# Editing a minibinder against a Phaeomonas parva bromodomain protein

The target was a bromo domain-containing protein from Phaeomonas parva.

Target sequence: MPSSKSASKSTSKSASKKRRKVTQSVSREYLAKVRAFMEEFHDHPKCATFRERVNWKKLGLDDYPEIIDTPMDLGLARRTLDECIAGVSSPPTHKQLEKALLQMAKDVQLTFQNAITYNEEGSSLHEVPAP

Starting binder sequence: QVTIDEVLKEIEKFKNLSEDIKKDIKKLIKAPDNGTNAKDIWNLAEKIAEKYKETIVKIYLNGLFALLMQAAVSPGDIDPEEIKKYLELLKEYN

In silico complex, binder last:
Amino acid sequence: MPSSKSASKSTSKSASKKRRKVTQSVSREYLAKVRAFMEEFHDHPKCATFRERVNWKKLGLDDYPEIIDTPMDLGLARRTLDECIAGVSSPPTHKQLEKALLQMAKDVQLTFQNAITYNEEGSSLHEVPAP
Amino acid sequence: QVTIDEVLKEIEKFKNLSEDIKKDIKKLIKAPDNGTNAKDIWNLAEKIAEKYKETIVKIYLNGLFALLMQAAVSPGDIDPEEIKKYLELLKEYN
Repeated sequence: MPSSKSASKSTSKSASKKRRKVTQSVSREYLAKVRAFMEEFHDHPKCATFRERVNWKKLGLDDYPEIIDTPMDLGLARRTLDECIAGVSSPPTHKQLEKALLQMAKDVQLTFQNAITYNEEGSSLHEVPAP
Repeated sequence: QVTIDEVLKEIEKFKNLSEDIKKDIKKLIKAPDNGTNAKDIWNLAEKIAEKYKETIVKIYLNGLFALLMQAAVSPGDIDPEEIKKYLELLKEYN
């Protein structure tokens, strides 16, 4: 492993310490932007009904737990993102950033996928679309 | 106001994505305008994701699908501004 010419393993020419510091410093600022996006999306007016767990007992959706394997909501997605961010090293690693981003994307996707899945498989409840 | 066409033009400016990935992402974004239902949009996203193993592509696909499905389950049309904000967030990620 070349000590002064590790550019093939990093983008900087000679100072892997210098390159790591710049990337990791930007990474902290980036996590704050990721969190701000999650908060803005959670608070979007179109998202109001998706901010809390589906209370299928109250809604009379008795088949909901049979159809939906993994309940998800934007409140839980936000809390999970906060846990990812709280658990990062100081400074964060590239893998920690990827994990936080992917976790957020998957949880938000699952929130809406569950609503689509339930409406397709619970077609007897067509008139009452669930989140 | 941000339009879907403006979002599609912004994707062309992304230097960290191959032309094949850009084509597949644009196909996904355009699917609602073509009358594609949410299940078919999901199947399209899964088929595209099978082509690519890169974590960055999975982040693009899952997030874009989430934003497109928001319109499918909520009143009103998709909000292209949210798509643009998400894409700008990912553009900074590199």

All structures and binding outcomes here were computed predictions, not laboratory measurements.

## Mutant 1: F65Y, S74E, E82R, L89N

Binder Phe65 rested on target Gln109, Ser74 hydrogen-bonded to the backbone of target Lys46, and Glu82 lay near target His44 and Glu40. Binder Leu89 nestled among target Tyr30, Lys33, Val34 and Phe37.

The four edits were predicted to diminish binding greatly, and no reliable complex emerged. Putting polar asparagine into a largely hydrophobic site may have hurt, but no edit was isolated.

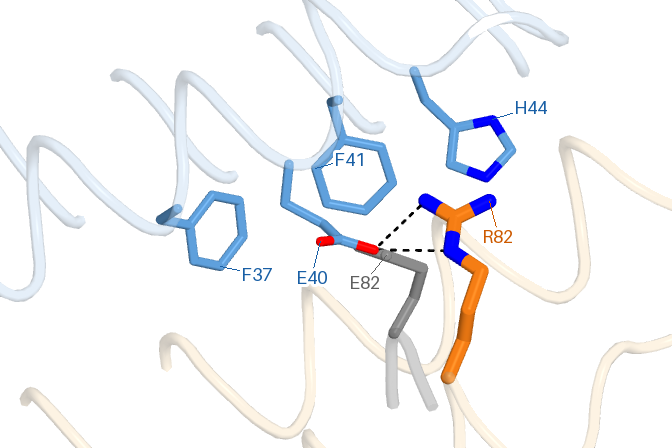
E82R is shown with target Phe37, Glu40, Phe41 and His44, the old side chain in gray, the new in orange and the target's residues in blue. Here and below, any dashes link polar atoms that lie close in one sampled model; some don't hold up in repeat predictions, and the text doesn't count them.

## Mutant 2: G63P

Binder Gly63, in helix 4, only grazed target Ala105. With proline, the modelled interaction got much weaker and its geometry uncertain. Proline cannot donate a backbone hydrogen bond, so it probably distorted this interface helix.

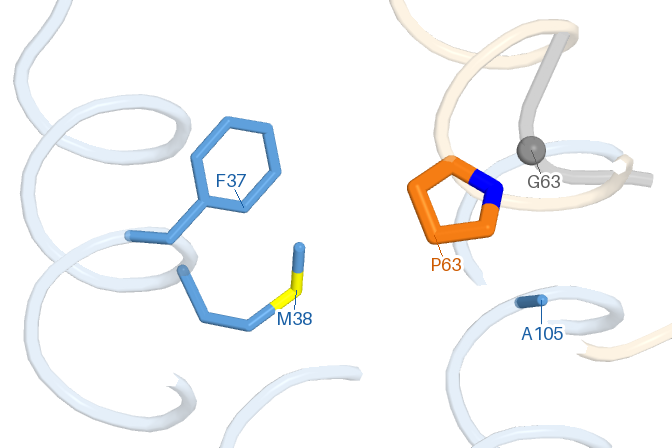
G63P is shown with target Phe37, Met38 and Ala105.

## Mutant 3: A38G

Binder Ala38, in helix 3, sat against target Ile116. The mutant was expected to be a weaker binder.

Glycine hardly reached Ile116. Elsewhere, binder Asn62 and Leu90 lost contact with target Ala105 and Leu101, respectively, while binder Ile59 gained target Glu98. Alanine's methyl group probably supplied both hydrophobic contact and helix stability.

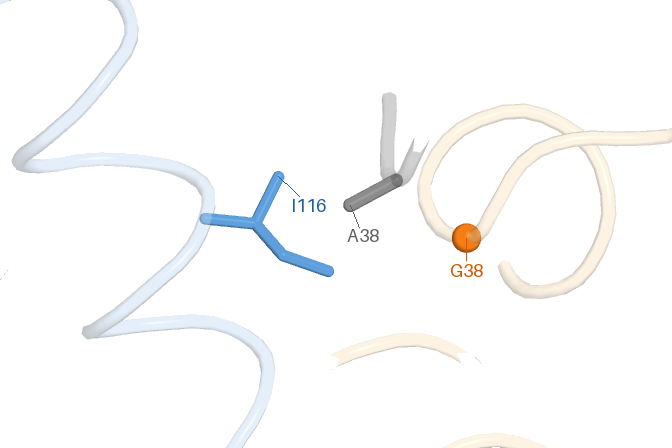
A38G is shown with target Ile116.

## Mutant 4: N62Y

Binder Asn62, in helix 4, lay against target Ala105 and Gln109. Tyrosine brought a large predicted loss, with no dependable placement on the target. The ring may have been too bulky for such closely facing helices.

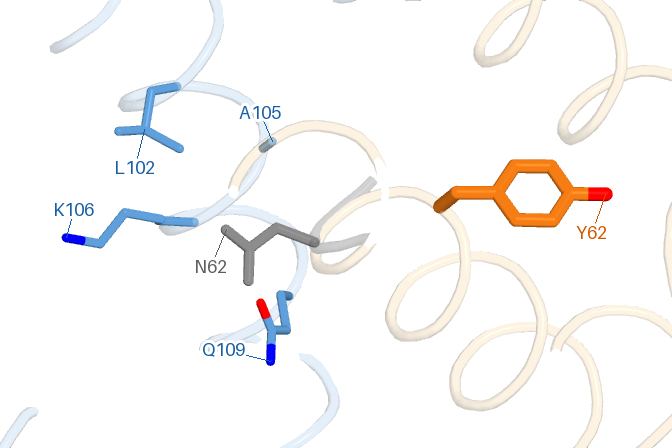
N62Y is laid onto the earlier design's pose, beside target Leu102, Ala105, Lys106 and Gln109.

## Mutant 5: Y93A

Binder Tyr93, at the end of helix 5, touched target Tyr30, His94, Leu97, Glu98 and Leu101, hydrogen-bonding to His94 and Glu98. The alanine mutant ranked far lower and could not be placed with confidence. A methyl group presumably left most of the ring's space empty.

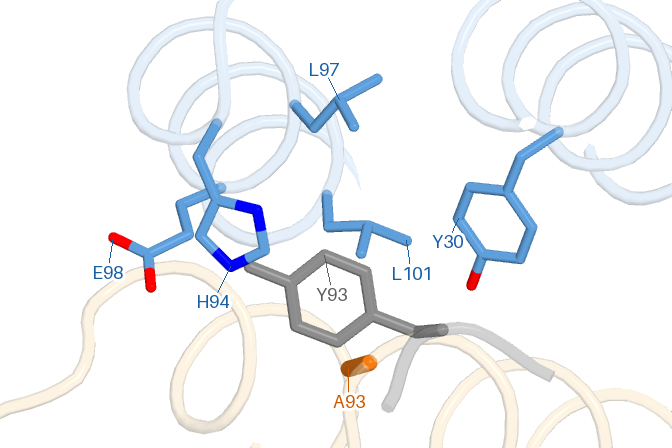
Y93A is laid onto the earlier design's pose, among target Tyr30, His94, Leu97, Glu98 and Leu101.

## Mutant 6: E92K

Binder Glu92 leaned on target Tyr30 and formed a salt bridge with target Lys33. Reversing its charge was predicted to diminish binding sharply, and left the complex ill-defined. Attraction to Lys33 had likely become repulsion.

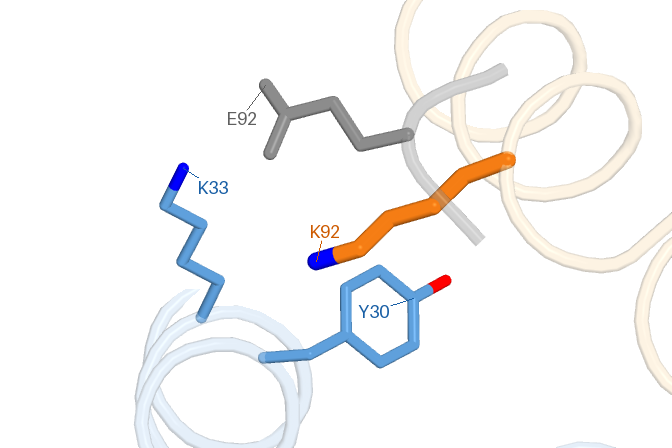
E92K is laid onto the earlier design's pose, beside target Tyr30 and Lys33.

## Mutant 7: V73I

Binder Val73, in helix 4, met a hydrophobic patch of target Phe50, Phe112 and Ile116. The modelled interaction got weaker with isoleucine. The same partners remained, so the contacts did not explain the loss, though the extra carbon may have crowded a snug site.

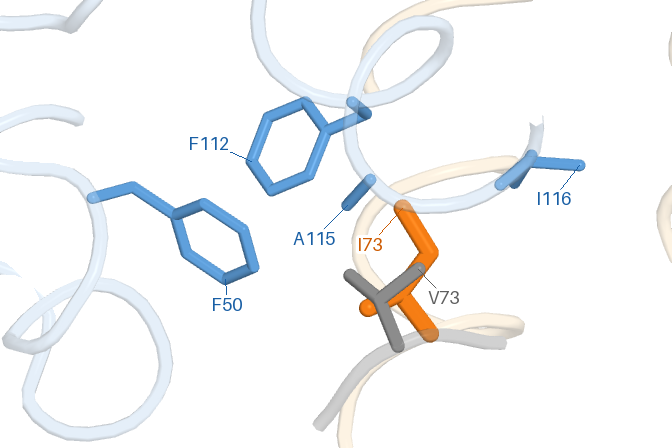
V73I is shown with target Phe50, Phe112, Ala115 and Ile116.

## Mutant 8: K39N, M69K, Y86F, E92L

Binder Lys39 touched target Glu120, Met69 covered target Phe112 and Ile116, Tyr86 met target Phe37, and Glu92 paired with target Lys33.

This mutant was expected to be a far weaker binder and had no trustworthy docked structure. Placing a charge on a hydrophobic patch and removing a salt bridge were both plausible, inseparable causes.

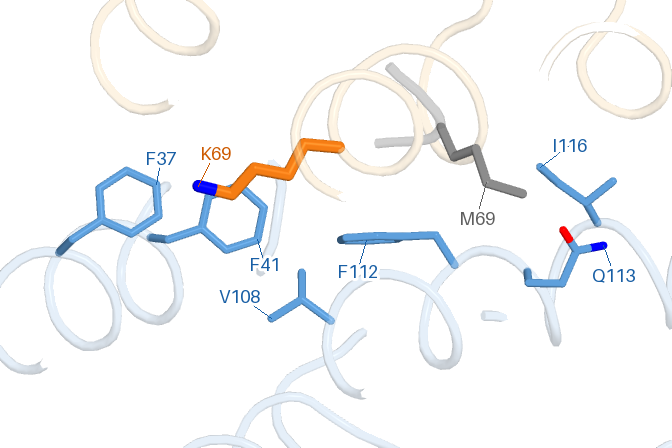
M69K is laid onto the earlier design's pose, near target Phe41, Val108, Phe112 and Ile116.

## Mutant 9: K85I

Binder Lys85, in helix 5, lay along target Phe37 and made a salt bridge to target Glu40. The result was a large predicted loss, with the binder's position unresolved. Lysine offers both a hydrocarbon stem and a charged tip, and isoleucine probably could not make up for the missing charge.

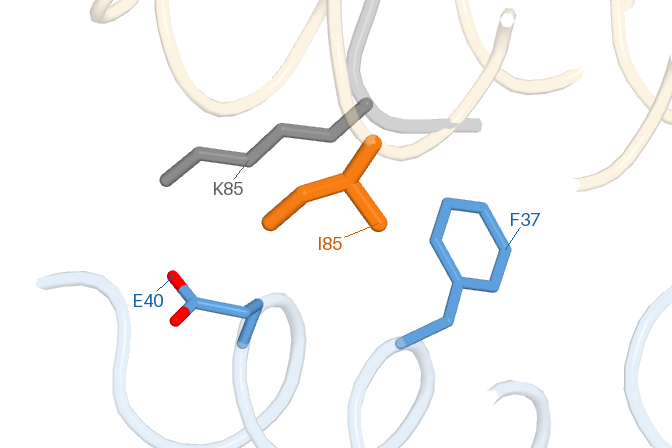
K85I is shown with target Phe37 and Glu40.

## Mutant 10: N62D, F65W, M69I, D77N

In helix 4, binder Asn62 and Phe65 shared target Gln109, while Met69 met target Phe112 and Ile116. Binder Asp77, in a loop, hydrogen-bonded through its backbone to target Lys46.

The mutant ranked much lower, without a convincing binding arrangement. Changing charge, bulk and branching along one helix face may have spoiled its fit, but no single edit could be blamed.

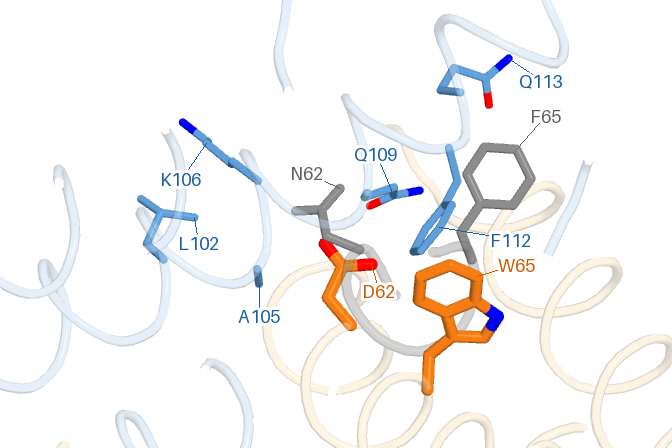
N62D and F65W are shown with target Ala105, Lys106, Gln109 and Phe112.

## Mutant 11: N62I, V73A, Y86F, Y93F

Binder Asn62 contacted target Ala105 and Gln109, and Val73 occupied the patch around target Phe112. Binder Tyr86 rested on target Phe37, and Tyr93 hydrogen-bonded to target His94 and Glu98.

Together, the edits made the modelled interaction far weaker, and no reliable complex formed. Lost polar groups or a gap at position 73 could have contributed.

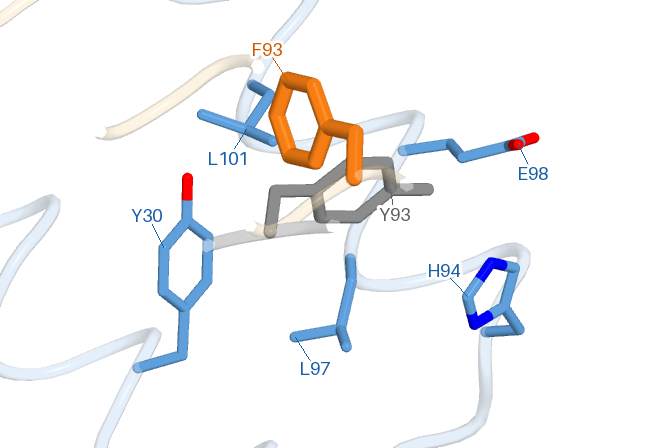
Y93F is laid onto the earlier design's pose, among target Tyr30, His94, Leu97, Glu98 and Leu101.

## Mutant 12: Y93F

Alone, this edit kept the ring of binder Tyr93 and removed its hydroxyl, next to target His94 and Glu98. It was predicted to diminish binding greatly, leaving the docking uncertain. In this particular sequence, tyrosine's hydrogen bonds may have helped hold the binder in place. The starting binder remained the best design so far.

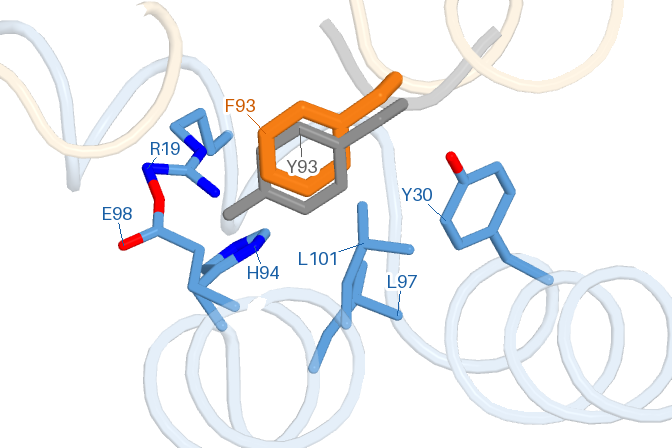
Y93F is shown with target Tyr30, His94, Leu97, Glu98 and Leu101.

## Mutant 13: W42Q, Q70M, P75N, E92D

Binder Trp42 lay over target Gln109 and Gln113, and Gln70 reached target Phe41, Lys46, Cys47 and Phe112. Binder Pro75 brushed target Lys46, and Glu92 paired with target Lys33.

The combination brought a large predicted gain and became the best design so far, carrying all four edits forward.

Binder Gln42 kept Gln113, Met70 touched Phe41, Cys47 and Phe112, Asn75 had no consistent partner, and Asp92 preserved the salt bridge. Binder Ile59 gained target Glu98, while Lys39 lost target Glu120 and Ser74 lost its hydrogen bond to target Lys46. Methionine plausibly suited its aromatic neighbors better than a polar amide did, but the credit belonged to the set.

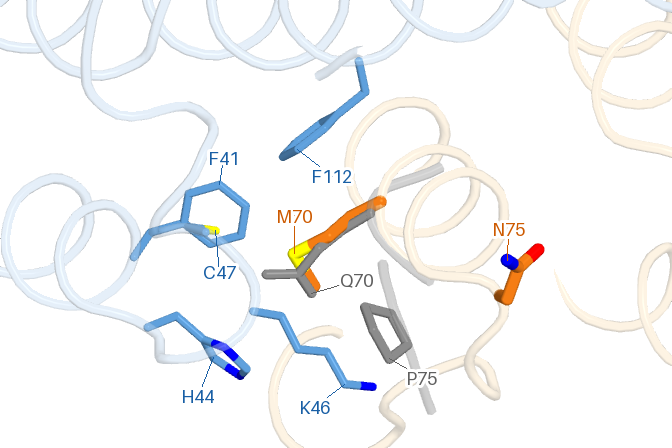
Q70M and P75N are shown with target Phe41, His44, Lys46, Cys47 and Phe112.

## Mutant 14: M70Q, D79I, L89F, L90I

Binder Met70 sat among target Phe41, Cys47 and Phe112, and Asp79 hydrogen-bonded to target His44. Binder Leu89 filled the site between target Tyr30 and Phe37, while Leu90 skimmed target Tyr30 and Leu101.

The mutant was expected to be a much weaker binder, and its placement was unreliable. Restoring glutamine may have cost hydrophobic contact, but the accompanying edits prevented a clean test.

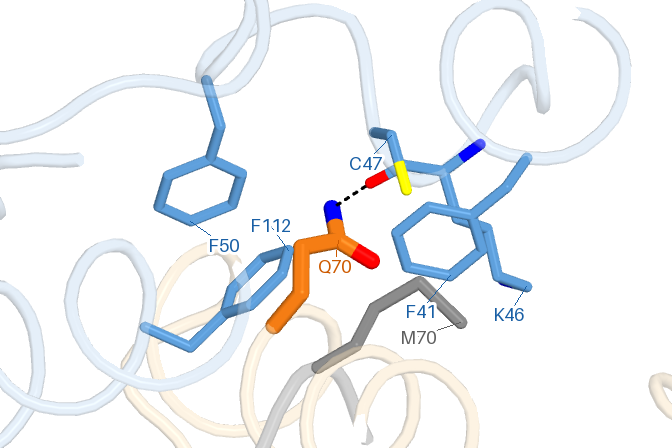
M70Q is shown with target Phe41, Lys46, Cys47, Phe50 and Phe112.

## Mutant 15: Y93F

This edit was now made on mutant 13, where binder Tyr93 still hydrogen-bonded to target His94 and Glu98. It was predicted to boost binding and was kept in the best design so far.

Phe93 touched target Tyr30, His94, Leu97, Glu98 and Leu101 without those bonds. The contacts did not explain the reversal from mutant 12, although a better anchored binder may no longer have needed the hydroxyl. An edit's predicted effect could depend on the rest of the sequence.

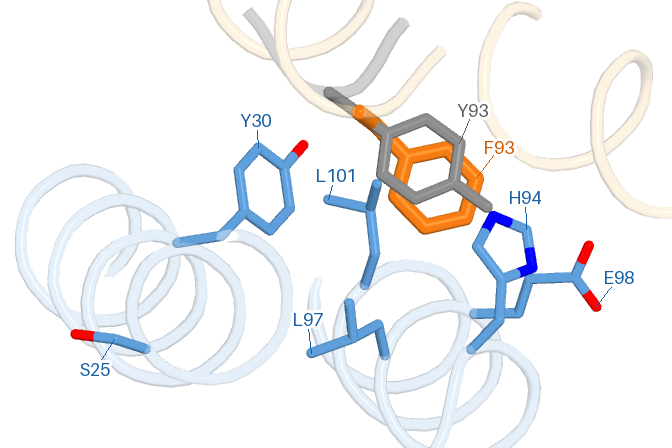
Y93F is shown with target Tyr30, His94, Leu97, Glu98 and Leu101.

## Mutant 16: I59M, M69Y, M70N, L90M

Binder Ile59 met target Leu101 and Leu102, and Leu90 also met Leu101. Binder Met69 and Met70 flanked target Phe112, reaching target Ile116 and Phe41, respectively.

The modelled interaction got much weaker, with no well-defined complex. A bulky ring at 69 or a short polar group at 70 may have disrupted hydrophobic packing, though neither was tested alone.

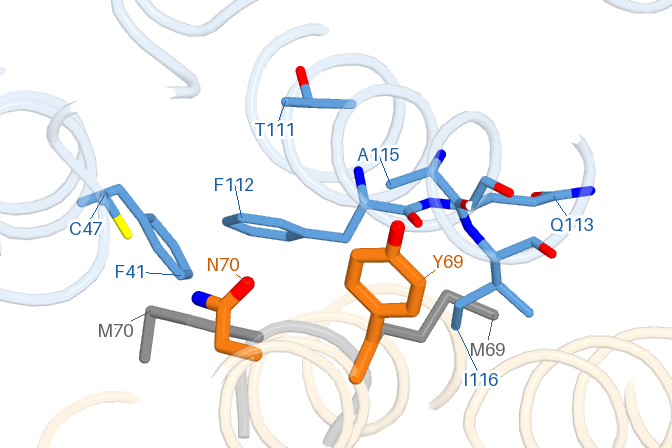
M69Y and M70N are laid onto the earlier design's pose, near target Phe41, Cys47, Phe112 and Ile116.

## Mutant 17: L90F

Binder Leu90, in helix 5, rested against target Leu101. The phenylalanine mutant ranked far lower. It still touched Leu101, and binder Gln42 gained target Ile116, so the contacts offered no clear explanation. The larger, rigid ring may have strained the packing.

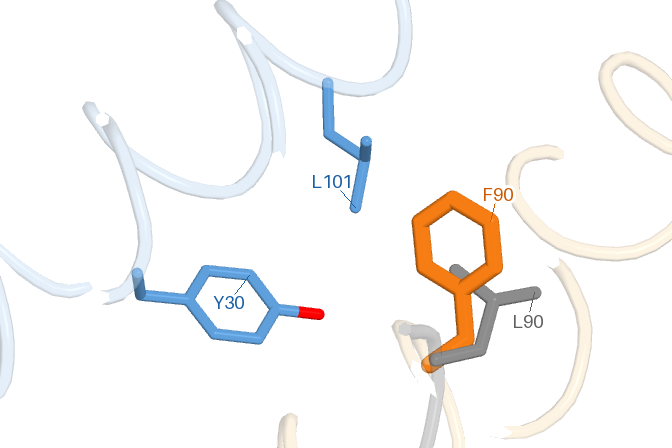
L90F is shown with target Tyr30 and Leu101.

## Mutant 18: F65L

Binder Phe65, in helix 4, lay against target Gln109. Leucine gave a predicted gain and was carried into the best design so far.

The contact with Gln109 persisted, leaving the cause unclear. A smaller, helix-favoring side chain may have fitted this polar surface more easily. The larger tyrosine and tryptophan had appeared only in lower-ranked combinations, which agreed with this idea without proving it.

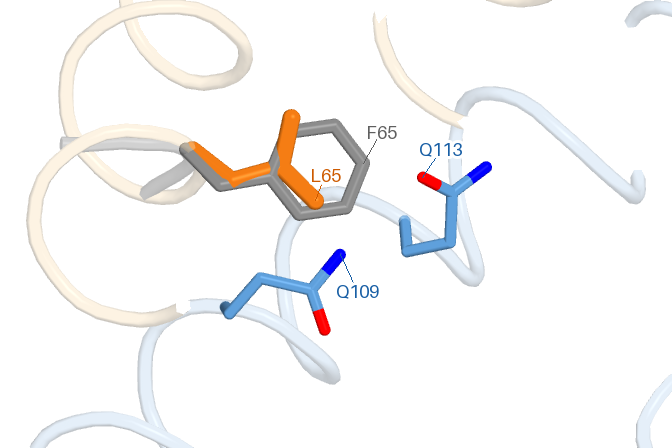
F65L is shown with target Gln109 and Gln113.

## Mutant 19: K58Y

Binder Lys58, in helix 4, made only glancing contact with target Leu102. Tyrosine was predicted to diminish binding greatly.

The ring settled against Leu102, and binder Met69 gained target Gln113. However, binder Gln42, Thr55 and Ala66 lost their contacts with target Gln113, Glu98 and Gln109, respectively. Making room for the ring may have shifted the binder at the expense of the wider interface.

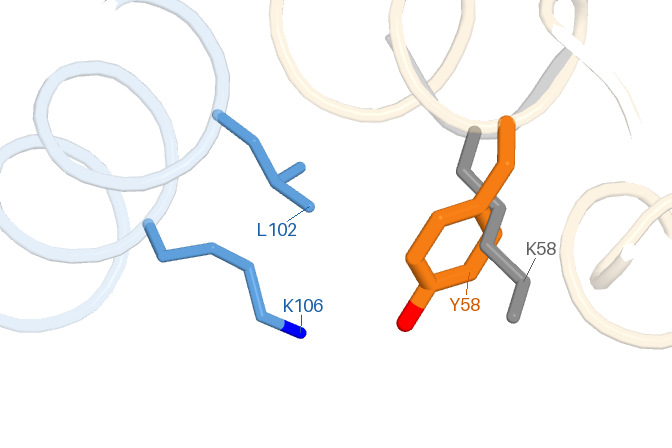
K58Y is shown beside target Leu102 and Lys106, with the old binder laid onto the new pose.

## The final design

Mutant 18 was the best overall, carrying W42Q, F65L, Q70M, P75N, E92D and Y93F. It ranked far above the start, with a confidently predicted interface.

Final binder sequence: QVTIDEVLKEIEKFKNLSEDIKKDIKKLIKAPDNGTNAKDIQNLAEKIAEKYKETIVKIYLNGLLALLMMAAVSNGDIDPEEIKKYLELLKDFN

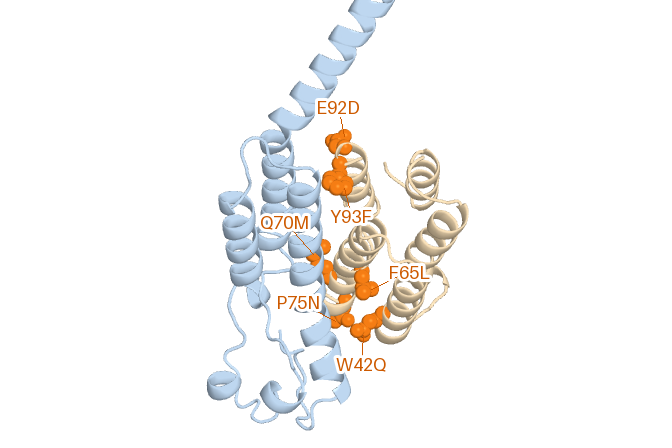
The final complex is shown with the target pale blue, the binder pale orange and side chains that differ from the start as orange spheres.

## What the predictions favored for this target

Binder helices 4 and 5 carried most of the modelled interface. In helix 4, the predictions favored hydrophobic side chains of moderate size: Ile59 against target Leu101 and Leu102, and Ala66, Leu67, Met69, Met70 and Val73 across target Phe41, Phe50, Phe112 and Ile116. Leucine was preferred to phenylalanine at binder position 65. In helix 3, binder Ala38 covered target Ile116, and polar Gln42 hydrogen-bonded to target Gln113.

In helix 5, they favored binder Tyr86 and Leu89 against target Phe37, Leu90 against target Leu101, and an aromatic ring at 93 between target Tyr30 and Leu101. Whether tyrosine or phenylalanine served better there depended on the other edits. They also favored an acidic binder residue at 92, facing target Lys33, and lysine over isoleucine at 85.

The predictions argued against proline at binder position 63, glycine at 38, alanine at 93 and a positive charge at 92. They also disfavored added bulk at 58, 62, 73 and 90, even where the larger side chain kept or gained a contact.